# Substitutions in a nanobody designed against a DUF5678 protein

The target is a DUF5678 domain-containing protein from Cyanobacteriota.

Target sequence: MSKLMTFEEMKQLYPGEWLLIAYKNLDEQMQVIDGEVLAHSADQSDIYEVLSSIPEQPLAIEYVGKFTLVKSISRTC

Starting nanobody, numbered sequentially along its chain: QVQLVESGGGLVQAGGSLRLSCAASGFTVSDSLMAWFRRAPGKEREFVAAIVGSEGSTFYTDSVKGRFTISRDHAKNTVSLQMNSLRPEDTAVYYCAAGLPTRPGSYRLQYWGQGTRVTVSA

Structure prediction before any mutation:
């Protein structure tokens, strides 16, 4: 049984990676609120290979940038 | 309303070529995740190829690399799959799928076409 996570939790766990998410809830802007991470990889191609083994269901494919993890976005103006 | 309509399937001899087309309406293919999947008799759906985002990055399952090419036509709002050097194992119903972007690097794989049948005879 996989664990339901919020998208904020996903960003903490998987910085710099692509995620395949079986989402449960979306906000009004269609952003993932929470779901189950079915796969994660720094290599985007791994996500698409996993899709062959995933039942048809609501899926999100998300890149979690390193900027969201460290709060160390460079101050560029 | 989002719709995806596949065409171009048919019967072809091994070694031959086919070009599948997926006409999209209700959204723009140029910045979306567009993909082809296939379902062979008695098997689960299998990823074949994707072209993703405004940058147009392409991805292929290993068994089709070098033989299949995914492309999109922004003016016609279509995505195509050129299939060369076809083998009997490529026999399947091929489905177009779309993941609409919510922001760069964020796609919702929600829409599927009806499928187009490809049969490759020995």
């Amino acid at each position: 049984m996989s664990k339901l996570m919020t998208f904020e939790e996903m960003k903490q766990l998987y910085p710099g990676e692509w995620l395949l998410i079986a989402y449960k809830n979306l906000d009004e802007q269609m952003q993932v609120i929470d779901g189950e991470v079915l796969a994660h990889s720094a290599d985007q191609s791994d996500i698409y290979e996993v899709l062959s083994s995933i039942p048809e269901q609501p899926l999100a494919i998300e890149y979690v940038g390193k900027f969201t993890l460290v709060k160390s976005i460079s101050r560029t103006c | 309303q989002v719709q995806l309509v596949e065409s171009g399937g048919g019967l072809v001899q091994a070694g031959g070529s086919l070009r599948l087309s997926c006409a999209a309406s209700g959204f723009t293919v140029s910045d979306s995740l567009m993909a082809w999947f296939r379902r062979a008799p008695g098997k689960e759906r299998e990823f074949v190829a994707a072209i993703v985002g405004s940058e147009g990055s392409t991805f292929y399952t290993d068994s089709v690399k070098g033989r299949f090419t995914i492309s999109r036509d922004h003016a016609k709002n279509t995505v195509s799959l050129q299939m060369n050097s076809l083998r009997p194992e490529d026999t399947a119903v091929y489905y177009c799928a779309a993941g609409l972007p919510t922001r760069p690097g964020s796609y919702r794989l929600q829409y599927w076409g009806q499928g187009t049948r490809v049969t490759v005879s020995a």

All structures and effects described here are computational predictions, and none has been measured in a laboratory.

1. L33V in the binder's CDR1 and S106Q in its CDR3 are together expected to hurt badly. In the starting design, L33 rests against target Y48 and S106 hydrogen-bonds to target E62, whereas the variant cannot be placed reliably on the target. Valine may fall short of the tyrosine, and glutamine may be too long for the serine's spot, but this step cannot separate the two.

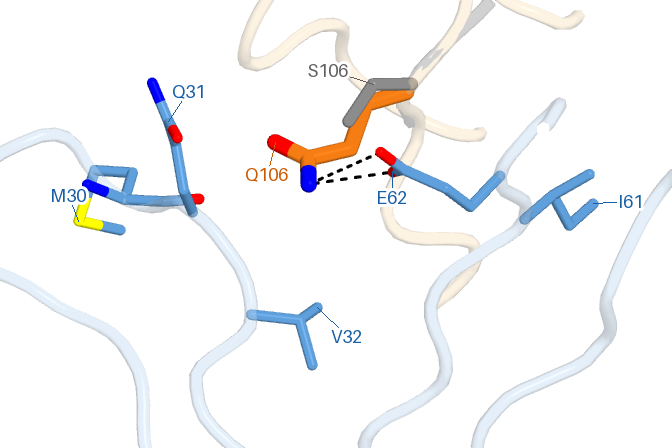
S106Q near target M30, Q31, I61 and E62, with the old side chain in gray, the new one in orange and target residues in blue. Each close-up shows one of several predicted models, with close polar atoms joined by dashes; the text counts only contacts that most of the models share.

2. Pairing F59G in CDR2 with G105Y in CDR3 is also expected to hurt greatly. F59 lies across the target's helical Q44, S45 and Y48, and G105 makes a backbone hydrogen bond with target Y63. No dependable complex is predicted afterwards. Removing a ring from one contact or forcing a ring into the other could each be responsible.

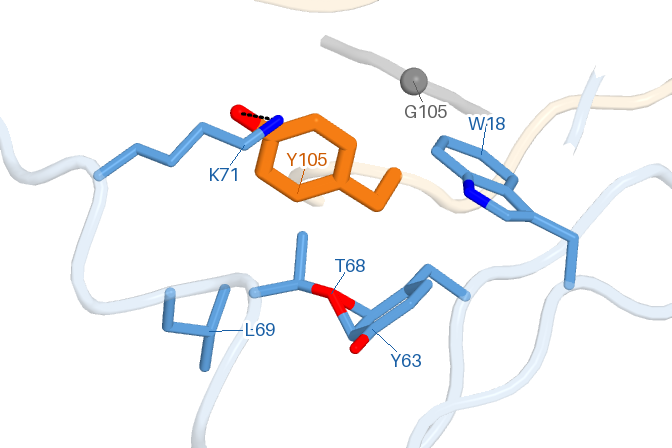
G105Y with target W18, Y63, T68, L69 and K71.

3. On its own, Y107T in CDR3 is expected to hurt severely. The tyrosine leans on target W18 while its backbone pairs with target I61, in a strand. With threonine, the binder's placement becomes uncertain. Threonine has the same backbone groups, so the loss of the large aromatic side chain is the likely cause.

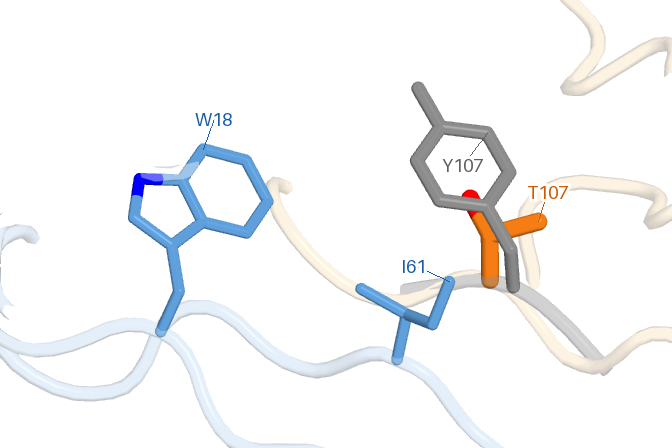
Y107T beside target W18 and I61.

4. The CDR3 substitutions Y107E and L109K are expected to hurt a great deal. The original residues form backbone hydrogen bonds with target I61 and L59, respectively, and the variant has no well-defined binding arrangement. Charges may be unwelcome along this largely nonpolar stretch, although step 3 suggests that losing the tyrosine could be enough.

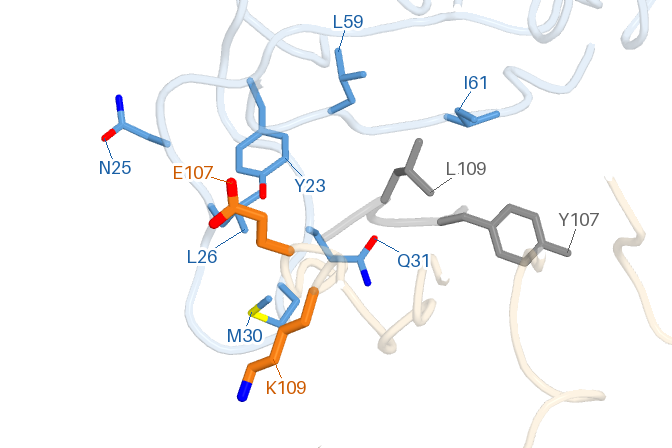
Y107E and L109K laid onto the earlier design's pose, with target Y23, L26, M30, L59 and I61.

5. V52L, in CDR2, is expected to hurt. Valine sits against target Y48, whereas leucine only grazes that ring and target Q44. Both side chains are hydrophobic, so shape probably matters: valine branches close to the backbone, which may put its methyl groups just where the ring is.

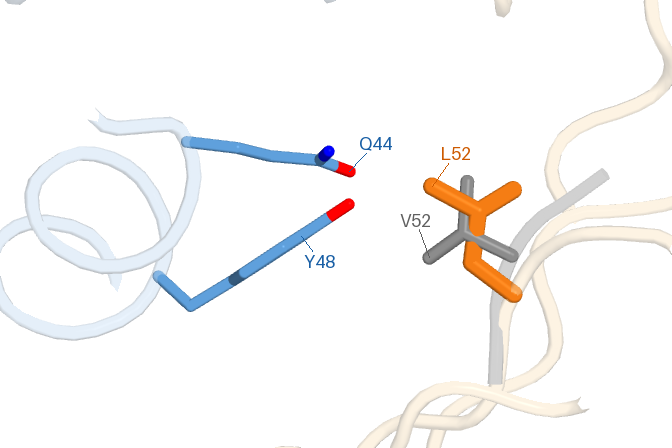
V52L beside target Q44 and Y48.

6. R108H in CDR3 is expected to make little difference. Histidine keeps the contact with target A60 and the hydrogen bond to the target M30 backbone, trades packing on target Y23 for L26 and M30, and gives up the salt bridge to target E62. Elsewhere, binder T102 gains a backbone hydrogen bond to target Q31 and binder R103 meets target F7, while binder R39 loses its salt bridge to target E56. Gains and losses seem to cancel, and the starting nanobody remains the best design so far.

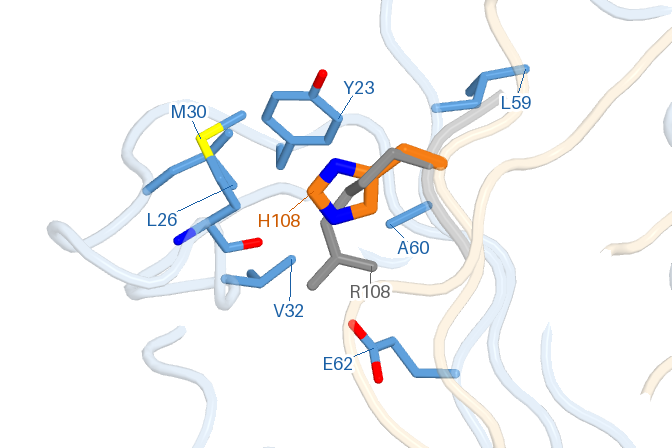
R108H among target Y23, L26, M30, A60 and E62.

7. The CDR3 substitution G105N is expected to help. The backbone hydrogen bond with target Y63 survives, and the new side chain settles against target W18 and Y63. Asparagine plausibly covers aromatic surface that glycine leaves bare, and may also restrain the loop. This variant becomes the best design so far.

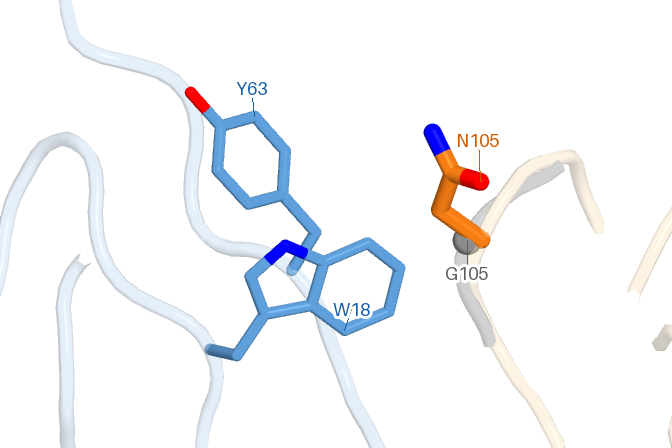
G105N beside target W18 and Y63.

8. Adding T102P and R108A, both in CDR3, is expected to help. T102 touches target M30 and hydrogen-bonds to target Q31, while proline simply rests on Q31. R108, which now contacts target Y23, L26, M30 and A60 and bonds to the M30 backbone, gives way to an alanine touching L26. Farther off, binder L33 reaches target I61, and binder E44 and T61 gain hydrogen bonds to the target's E56 backbone and S52, respectively. Binder F37 loses target L51, and binder F47 loses its backbone bond to target S52. A stiffer, less bulky loop may let the nanobody seat differently, though neither substitution can be credited alone. Both are carried forward with G105N.

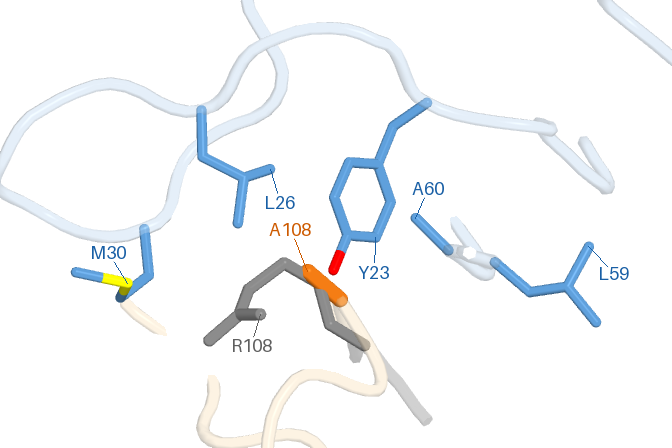
R108A among target Y23, L26, M30, L59 and A60.

9. Made together in CDR3, P102K and Q110G are expected to hurt. Lysine keeps the contact with target Q31 and adds target Q29. Q110, however, lies against target L26 and M30, and glycine hardly reaches M30. Lost packing or a more flexible loop could outweigh the added contact.

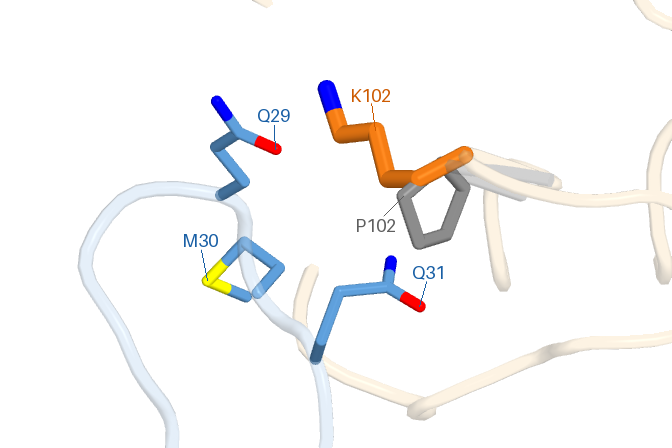
P102K near target Q29, M30 and Q31.

10. V52L returns alongside Q110D, a combination expected to hurt substantially. Leucine again loosens the contact with target Y48, only brushing it and target W18 and Q44. Aspartate keeps target M30 and gains a hydrogen bond to target Y23, but loses L26. The setback exceeds that of step 5, suggesting that a charge suits this hydrophobic patch poorly, though the parent design also differs.

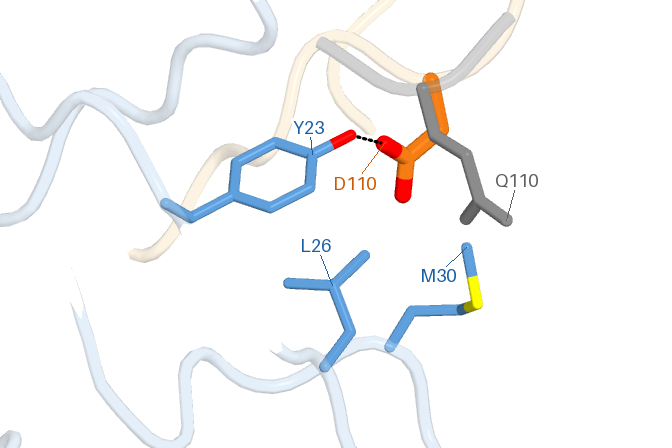
Q110D with target Y23, L26 and M30.

11. With V52I in CDR2 and A108E in CDR3, the step is expected to hurt badly. V52 touches target Y48 and A108 touches target L26, but the variant finds no convincing position on the target. Isoleucine may crowd the tyrosine, or glutamate may be uncomfortable between nonpolar residues and target E62.

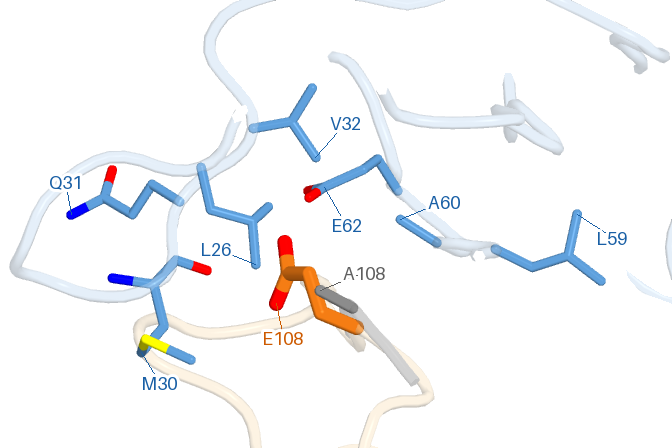
A108E among target L26, M30, L59, A60 and E62.

12. At the end of CDR3, Y111M is expected to hurt. Tyrosine only skims target M30, and methionine makes no lasting contact with the target. So small a change in contacts does not readily explain the result.

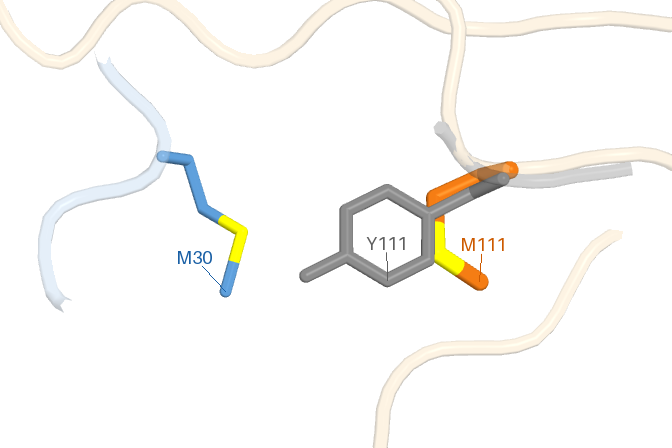
Y111M near target M30.

13. L33V, this time alone, is expected to hurt severely. In the best design so far, this CDR1 leucine spans target Y48 in a helix and target I61 in a strand. With valine, no reliable complex emerges, which suggests that leucine's reach is needed. This substitution may also have been sufficient for the result of step 1, leaving the effect of S106Q unknown.

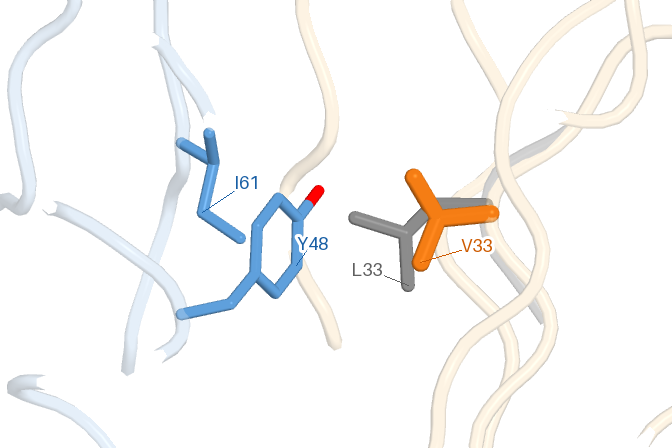
L33V with target Y48 and I61.

14. The CDR3 substitution L109I is expected to help. Isoleucine preserves the backbone pairing with target L59 and adds a hydrogen bond from its backbone to target Y23. Side chains that branch near the backbone favor extended conformations, so isoleucine may hold this segment in better alignment with the target strand. L109I joins the best design so far.

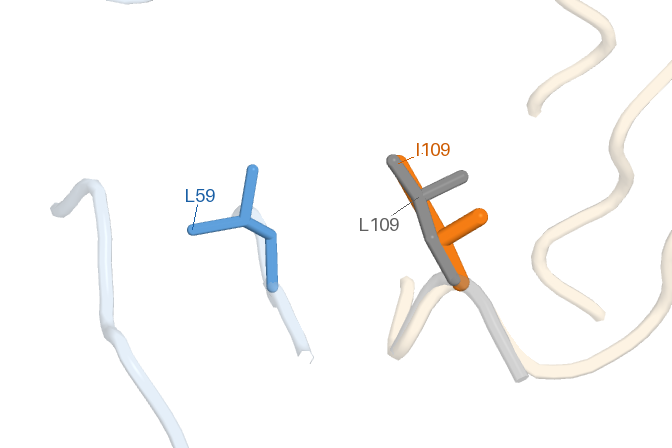
L109I beside target L59.

15. Combining P101R and N105D in CDR3 is expected to hurt greatly. Neither proline nor arginine at 101 makes a steady target contact, and aspartate keeps asparagine's packing on target W18 and Y63 as well as its backbone bond. Binder L33 does lose target I61, but the contacts explain little else. The loop may miss proline's rigidity, or a negative charge against the aromatic rings may be costly.

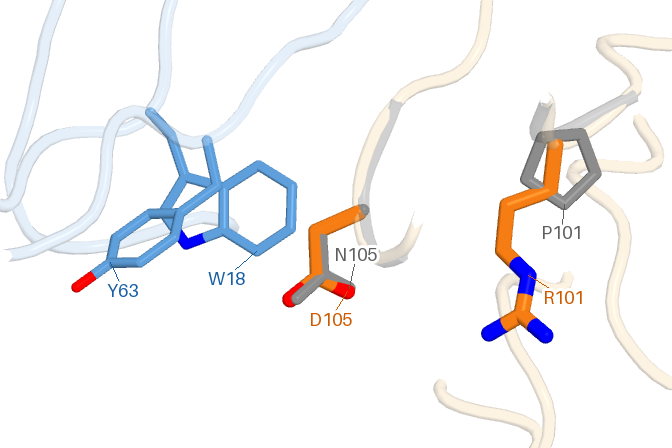
N105D and P101R with target W18 and Y63.

16. A50V in CDR2 together with Y107R in CDR3 is expected to hurt a great deal. A50 sits against target Y48, and Y107 pairs its backbone with target I61. After the substitutions, the binder cannot be docked with confidence. Valine may overfill the space by Y48, and the result also matches the earlier steps that removed Y107.

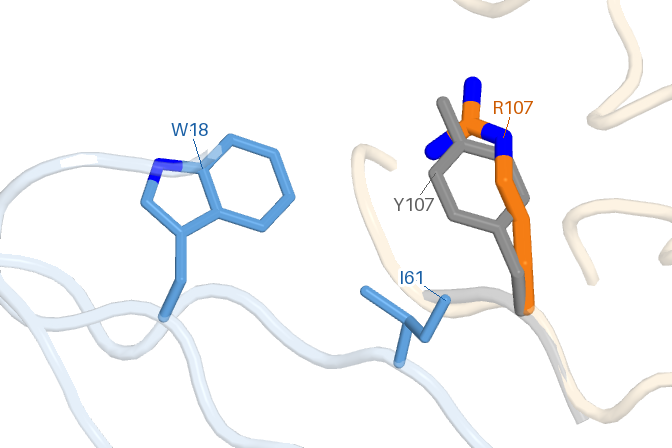
Y107R beside target W18 and I61.

The best design overall comes from step 14 and carries T102P, G105N, R108A and L109I. Together these are expected to help greatly relative to the start, and the interface is predicted with confidence.

Final sequence: QVQLVESGGGLVQAGGSLRLSCAASGFTVSDSLMAWFRRAPGKEREFVAAIVGSEGSTFYTDSVKGRFTISRDHAKNTVSLQMNSLRPEDTAVYYCAAGLPPRPNSYAIQYWGQGTRVTVSA

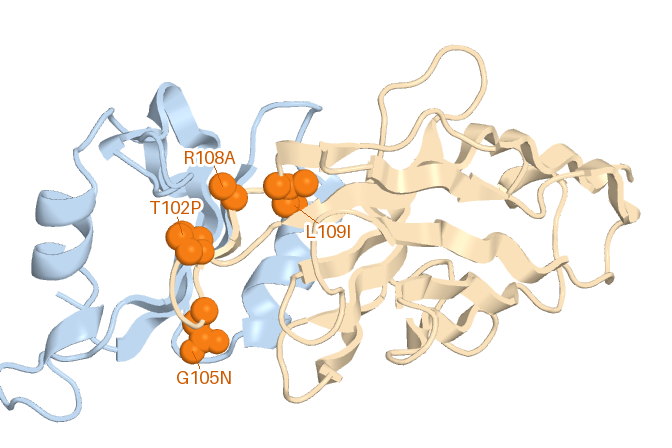
The final complex, with the target in pale blue, the binder in pale orange and the side chains that differ from the start as orange spheres.

The predictions favor a binder whose CDR3 runs along the target strand, with the backbones of positions 105, 107 and 109 bonded to target Y63, I61 and L59. The preferred side chains are asparagine at 105, against target W18 and Y63, tyrosine at 107 and isoleucine at 109. Proline at 102 and alanine at 108 are favored as a pair. Binder Q110 covers target L26 and M30, while binder R103 and S106 supply polar partners for target E62.

On the helical side, the predictions favor a closely fitted hydrophobic cluster around target Y48: leucine at binder 33, small alanine and valine at 50 and 52, and phenylalanines at 47 and 59. The binder's framework adds salt bridges from R39 and R45 to target E56, although these positions are never varied.

The predictions argue against shortening binder L33, lengthening V52 to leucine, removing the ring of Y107 or exchanging Y111 for methionine. Designs with acidic residues at 105, 107, 108 or 110, or glycine at 59 or 110, also fare poorly, but each carries a second substitution, so those warnings are less certain.